Interviewer: The starting design is a 93-residue minibinder against an Immunity protein 63 domain-containing protein from Gordonia.

The target is: MTRPPNLLDDETRARIEDLARRMDARPGDVPELGFVRDDGFPSCWQAPDGSWHLMSRERGQVISDRVATDREEFVRIVAEQIAEMRAHRLHEPGTPDFRRAAWQEQYDALGSVDRGWARQWLDATRAELISRGADAAVLGGLPSAEDSA

The binder is: SLSVEEVFDRIYEAAEEYAESEGLELDKMIAGLPYQEDETIGLALVLFKDKNGEKIKKLVQLIVDEDGKVDLEVLEEAPGTDDFSSESFAEMQ

Modelled complex:
């Protein structure tokens, strides 16, 4: 049997693996690299047209698909996914304070690899919550750009 | 060349036909690796159930015949689980 190709180039794979290590991620916090999962777990792969995909599929249906045409943007998007999955492993959904704690964990993890990415994520998350009508209690749970000492 | 979506559609179609011919039930596709080399259009890790409800995990190769129909060739099989890991998929090669 000929060894099958991997759908993610070595450079992008190495970048993601380095980010995962620097964020102190576990294997379960990292999307599948170069294989396309169909069980709900997210996958990273590059299409023939050169675009990169962070995709979740289940039973033949696309659940989500975040697309980038620039490698740096794609790697940032994957770092956000790693940060989220890691945060949800560390903070059990449904527990008190889960939302605030998980958001803080995401912000800190992103900041450990790129402070600009952490800020970008925070700004985008705040904007999305505002657009959905989140009240002050919800917004107050987001990380502060001024970290306490 | 075929898109990832077209390959997955072909995999599901072939897996359903295979299951029907073998008296199995297609449970789900765990993962796929679409690629094209000669008549091969990909590999997939597929979970089936037998007539007793026992799960069977199969590594399959997808081959296009002369009529353009995708045939499924089983390369390996093992007692099934719902779980997948990239290490397991790679090791089955």
């Amino acid at each position: 049997m000929t060894r099958p190709p991997n759908l993610l180039d070595d450079e992008t794979r190495a970048r993601i693996e380095d980010l995962a290590r620097r964020m102190d991620a576990r294997p379960g916090d990292v999307p599948e690299l170069g294989f396309v999962r169909d069980d709900g777990f997210p996958s990273c792969w590059q299409a023939p047209d050169g675009s990169w995909h962070l995709m979740s599929r289940e039973r033949g249906q696309v659940i989500s698909d975040r697309v980038a045409t620039d490698r740096e943007e794609f790697v940032r998007i994957v770092a956000e996914q790693i940060a989220e999955m890691r945060a949800h492993r560390l903070h059990e959904p449904g527990t008190p304070d889960f939302r605030r704690a998980a958001w803080q964990e995401q912000y800190d993890a992103l900041g450990s690899v790129d402070r600009g990415w952490a800020r970008q994520w925070l700004d985008a998350t705040r904007a999305e919550l505002i657009s959905r009508g989140a009240d002050a209690a919800v917004l107050g749970g987001l990380p502060s750009a001024e970290d306490s000492a | 060349s075929l898109s990832v979506e077209e390959v997955f559609d072909r995999i599901y179609e072939a897996a359903e036909e295979y299951a029907e011919s073998e008296g199995l039930e297609l449970d789900k596709m765990i993962a796929g690796l679409p690629y094209q080399e000669d008549e091969t259009i990909g590999l997939a890790l597929v979970l089936f159930k037998d007539k007793n409800g026992e799960k069977i995990k199969k590594l399959v190769q997808l081959i296009v015949d002369e009529d353009g129909k995708v045939d499924l060739e089983v390369l390996e099989e093992a007692p099934g689980t719902d779980d997948f890991s990239s290490e397991s998929f790679a090791e089955m090669q």

How does it sit?

Designer: All structures and mutation effects here come from computer prediction rather than measurement. The binder's first helix lies across the target's strands: Val4 meets target Trp45, Glu5 pairs with Arg57, Phe8 rests on Val36 and Arg57, and Tyr12 hydrogen-bonds to Asp38. Its first strand makes a backbone hydrogen bond to target Val36, while its Phe84 and Phe89 touch target Arg37 and Phe35.

Interviewer: Is the binder's Ala31Asp plus Gly32Ser tolerated without loss of affinity?

Designer: No, predicted affinity is lost. In the first strand, Ala31 grazes target Val36 and Arg37, and Gly32 supplies that backbone bond. The variant has no reliable placement, perhaps because larger polar side chains disturb the strand pairing.

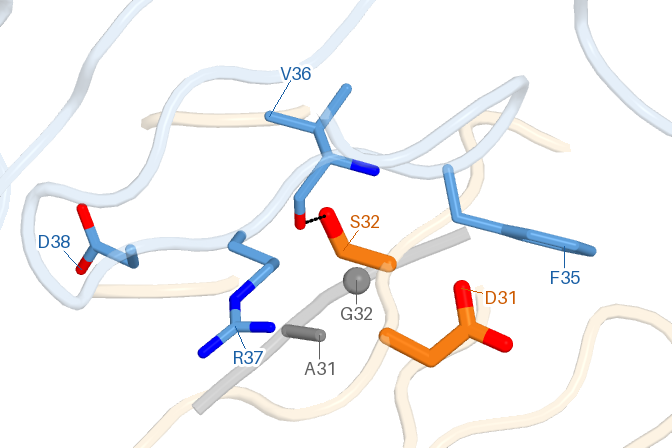
Ala31Asp and Gly32Ser, old side chains gray and new ones orange, with target Phe35, Val36, Arg37 and Asp38 in blue. Here and below, any dashes link polar atoms that lie close in one sampled model; a bond that most other predictions lack is treated as absent in the text.

Interviewer: In what direction, if any, would Tyr35Phe with Ser86Ala move binding?

Designer: Upward, as modelled, making this the current lead. Binder residue 35 trades target Pro5 for Leu7 and Pro48. Ser86 only brushed target Glu32, whereas Ala86 hydrogen-bonds to it through the backbone and touches target Phe35. The binder shifts: its Asp9 replaces Glu5 as partner to target Arg57, and its Met29 gains a backbone bond to target Asp38 as Tyr12 loses its hydrogen bond there. Shedding either hydroxyl could suit the nonpolar neighbors.

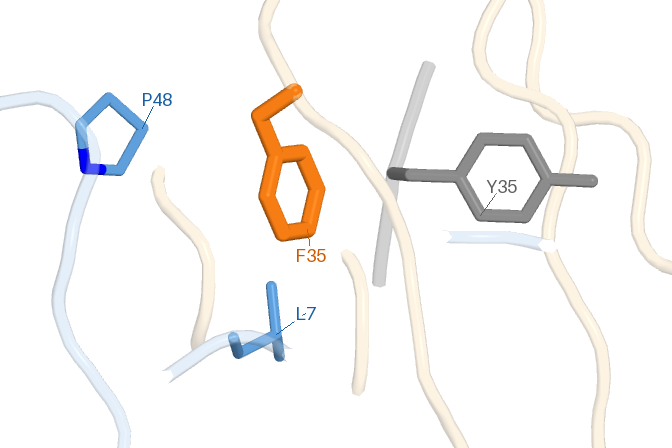
Tyr35Phe with target Leu7 and Pro48, the old binder overlaid on the new pose.

Interviewer: Is this binder improved by Phe84Tyr?

Designer: It appears not; predicted binding worsens. Loop residue Phe84 bonds to target Arg37 through its backbone, and the variant docks uncertainly. That contact doesn't explain why a hydroxyl hurts.

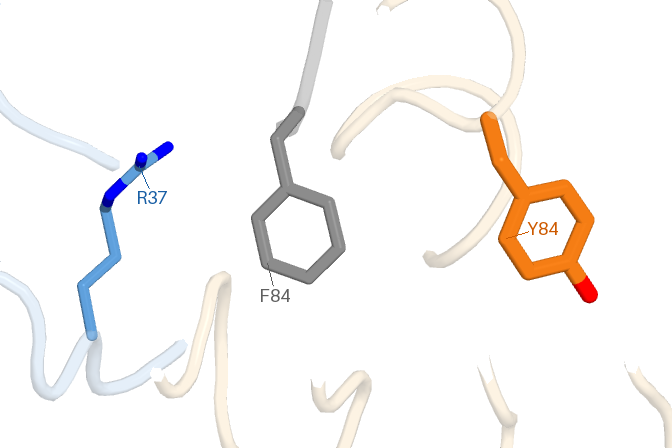
Phe84Tyr with target Arg37, the variant overlaid on the earlier pose.

Interviewer: Verdict on Glu5Ala with Tyr12His?

Designer: Detrimental, by prediction. Glu5 touches target Trp45 near the like-charged Asp65, and Tyr12 covers target Asp38, Arg59 and Gly60. No dependable pose remains, so lost packing may outweigh any relief from repulsion.

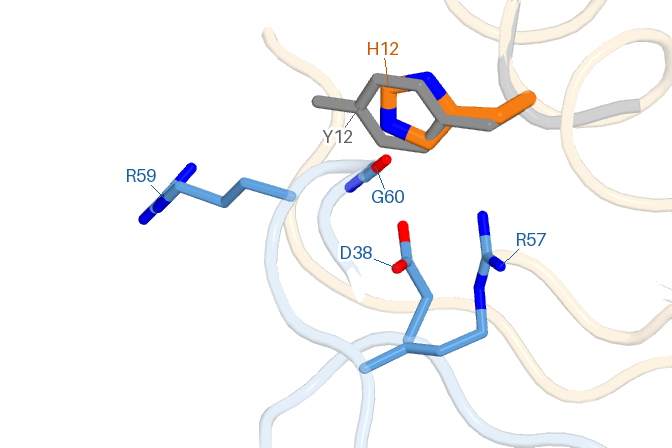
Tyr12His with target Asp38, Arg57, Arg59 and Gly60.

Interviewer: Is Phe8Trp tolerated?

Designer: No, computed affinity falls sharply. Phe8 sits against target Val36, and the bulkier indole may not fit beneath the helix, though the variant's placement is too uncertain to tell.

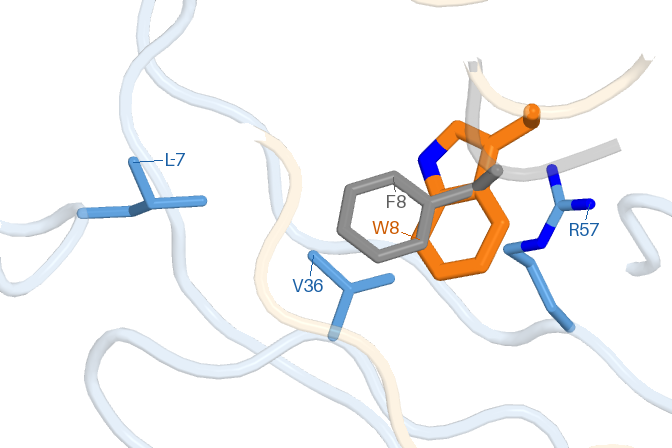
Phe8Trp with target Leu7, Val36 and Arg57.

Interviewer: Which way would Leu75Gln move binding?

Designer: Far downward, in the prediction. Leu75, on the fourth strand, has no persistent target contact in the current lead, so contacts don't explain the loss of a clear pose. A polar residue might unsettle the binder's own fold.

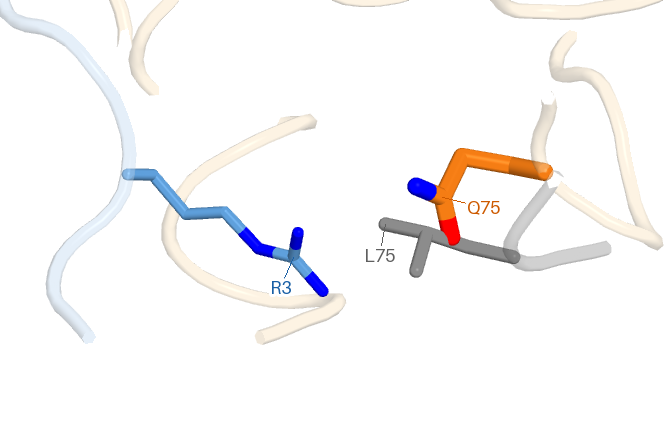
Leu75Gln with target Arg3, the variant overlaid on the earlier pose.

Interviewer: Do Ile30Phe and Ser85Thr improve the binder?

Designer: Apparently not; modelled binding weakens. Ile30 nestles against target Phe35 and Arg37, while loop residue Ser85 skims target Glu32 and Arg37. The variant lacks a convincing fit. A ring might crowd the first strand, but either mutation could be responsible.

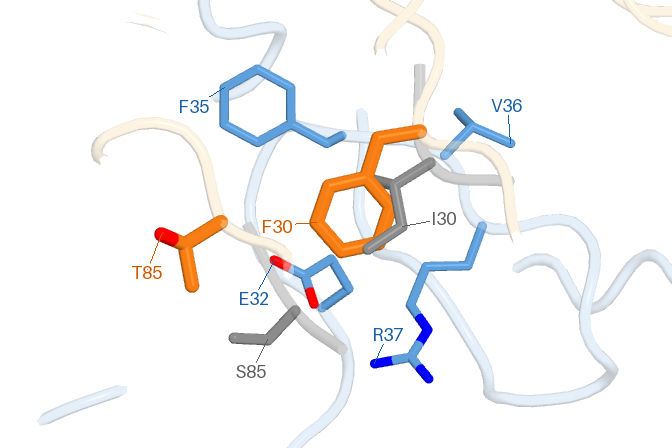
Ile30Phe and Ser85Thr with target Glu32, Phe35, Val36 and Arg37.

Interviewer: Your verdict on Ile30Tyr with Gln61Lys?

Designer: Detrimental to expected binding. Ile30's packing on target Phe35 and Arg37 again gives way to an uncertain pose. Gln61, on the third strand, makes no lasting target contact, which casts suspicion on the ring without isolating it.

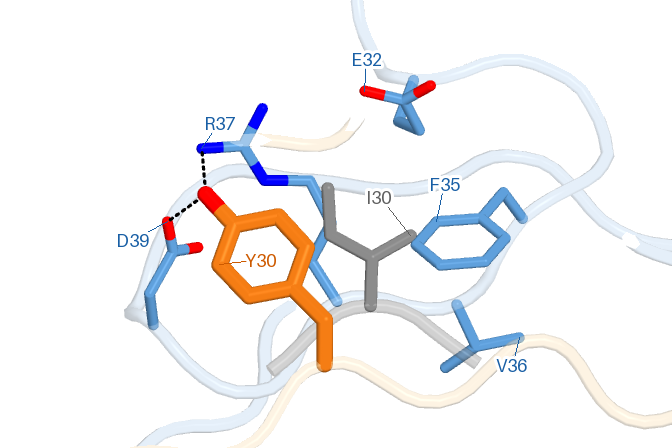
Ile30Tyr with target Glu32, Phe35, Val36, Arg37 and Asp39.

Interviewer: Can the binder take Ala31Glu and Ala86Ser without losing affinity?

Designer: No, the predicted loss is large. In the current lead, Ala31 holds the backbone bond to target Val36, and Ala86 engages target Glu32 and Phe35. The variant cannot be placed reliably. An acid beside nonpolar Val36 may be costly, as may the restored hydroxyl.

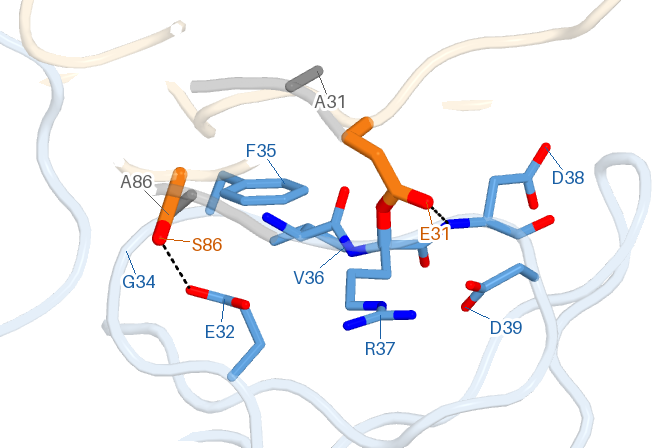
Ala31Glu and Ala86Ser with target Glu32 and Gly34 through Asp39.

Interviewer: Where would Phe8Ile with Phe89Arg take binding?

Designer: Steeply downward, as computed. Phe8 covers target Val36, and Phe89, on the second helix, meets target Phe35. No trustworthy pose emerges, plausibly because two hydrophobic contacts are disturbed at once.

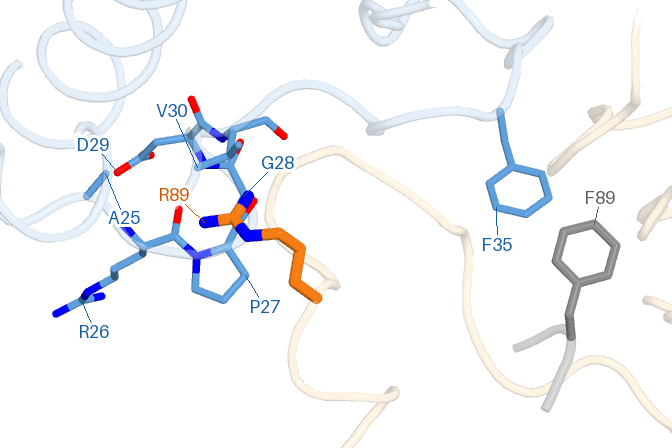
Phe89Arg with target Ala25 through Val30 and Phe35, the variant overlaid on the earlier pose.

Interviewer: Is the binder improved by Ala31Phe?

Designer: It appears so; predicted binding strengthens, and this becomes the current lead. Phe31 keeps the backbone bond to target Val36 and adds packing against it, while binder Phe8 gains target Trp45 and Met55. The ring seems to complete a hydrophobic cluster that alanine left underfilled.

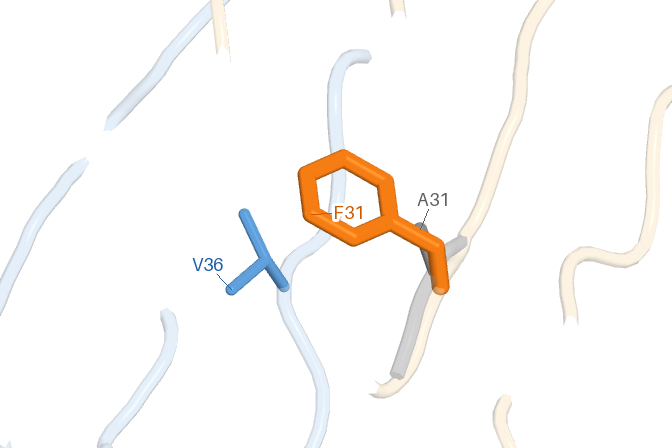
Ala31Phe with target Val36.

Interviewer: Verdict on Phe8Asp with Phe31Val?

Designer: Strongly detrimental, in the model. Both rings lie on target Val36, with Phe8 also reaching target Trp45 and Met55. Without them the pose is unresolved, probably because the cluster loses bulk and gains a charge.

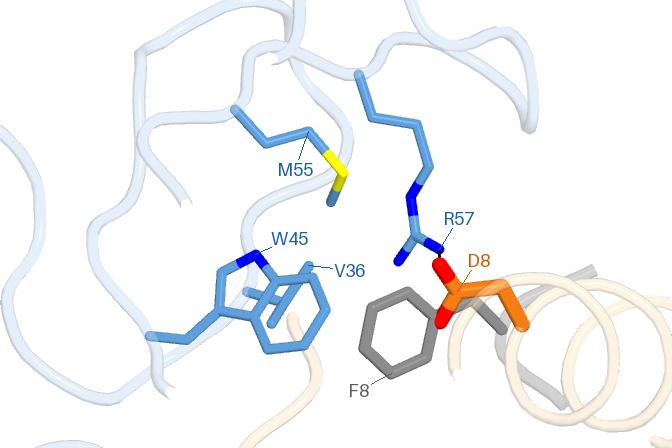
Phe8Asp with target Val36, Trp45, Met55 and Arg57.

Interviewer: Is the reversion Phe35Tyr tolerated?

Designer: Yes, with predicted affinity about unchanged, so the current lead keeps phenylalanine. Either ring touches target Leu7, and tyrosine exchanges target Pro48 for Gln46. This hints that Ser86Ala drove the earlier paired gain, although the background now differs.

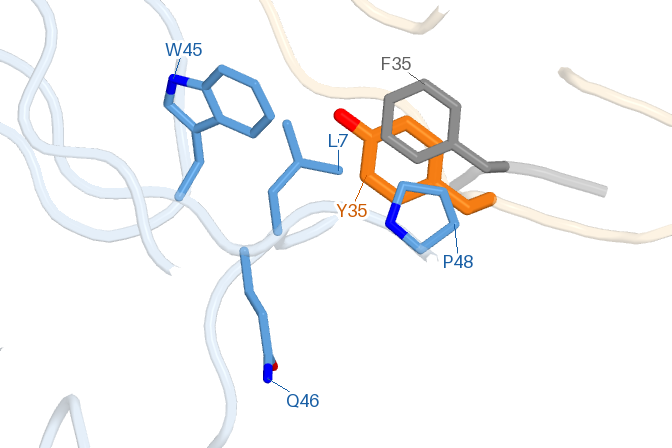
Phe35Tyr with target Leu7, Trp45, Gln46 and Pro48.

Interviewer: In what direction would Leu43Ala move binding?

Designer: Downward, by prediction. Leu43, on the second strand, reaches target Thr2 and Pro4, and alanine seems too short. The binder shifts and gains contacts elsewhere, but its Phe8, Lys28 and Ile30 lose target Met55, Asp39 and Glu32, respectively.

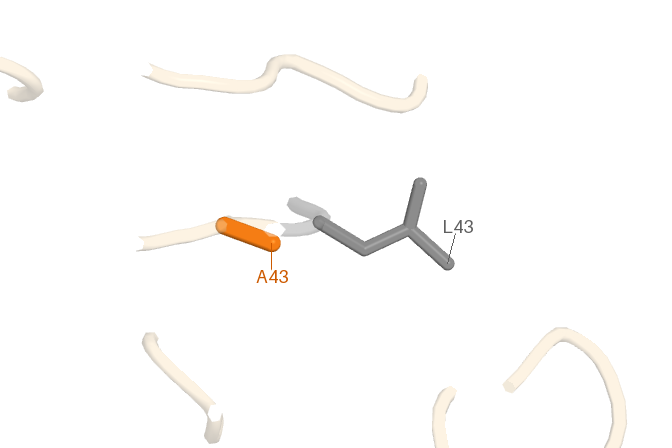
Leu43Ala, the old binder overlaid on the new pose.

Interviewer: Does a step combining Val4Ile and Pro34Asp improve the binder?

Designer: It appears so, by a large predicted margin, and both join the current lead. Val4 touched target Trp45 and Pro48; Ile4 meets Trp45 and Ala47, perhaps filling that surface better. Asp34 lies against target Pro5 as proline did, so its contacts explain little. Neither mutation can take sole credit.

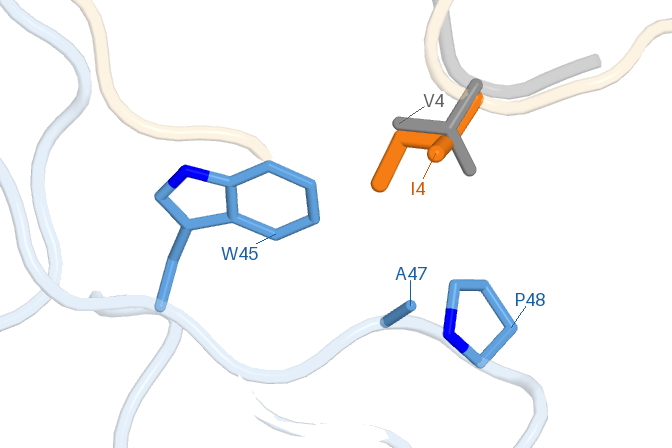
Val4Ile with target Trp45, Ala47 and Pro48.

Interviewer: Which design is best overall?

Designer: That one, carrying Val4Ile, Ala31Phe, Pro34Asp, Tyr35Phe and Ser86Ala. Its interface is confidently modelled, and its predicted binding is far better than the starting design's.

Its sequence is: SLSIEEVFDRIYEAAEEYAESEGLELDKMIFGLDFQEDETIGLALVLFKDKNGEKIKKLVQLIVDEDGKVDLEVLEEAPGTDDFSAESFAEMQ

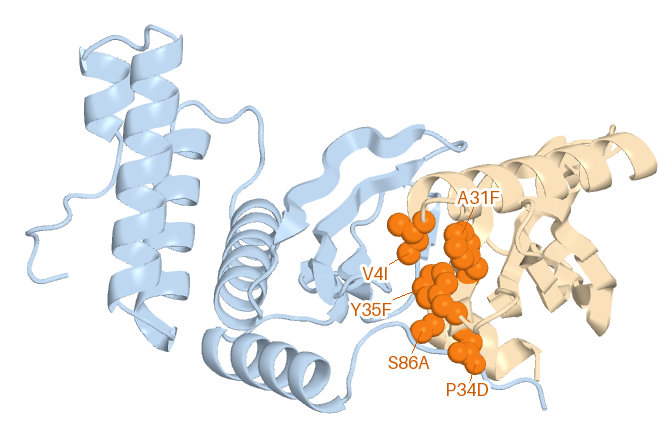
The final complex, target pale blue and binder pale orange, with side chains changed from the start as orange spheres.

Interviewer: What does this target want from a binder?

Designer: The predictions favor a strand whose Met29 and Phe31 backbones pair with target Asp38 and Val36, surrounded by well-fitted nonpolar side chains. Phenylalanines at binder positions 8 and 31 together cover target Val36, Trp45 and Met55. Binder Ile30, Ala86 and Phe89 gather around target Phe35, and binder Leu43 reaches the target's N-terminus. Along the first helix, Asp9 pairs with target Arg57 and Tyr12 covers the neighboring target loop. Binder Ile4 and Asp34 are favored as a pair, and position 35 accepts phenylalanine or tyrosine.

They disfavor tryptophan at binder position 8, tyrosine at 84, alanine at 43 and glutamine at 75. Less certainly, because the evidence comes from paired mutations, they argue against acids at 31, aromatic rings at 30, and replacing Tyr12 or Phe89.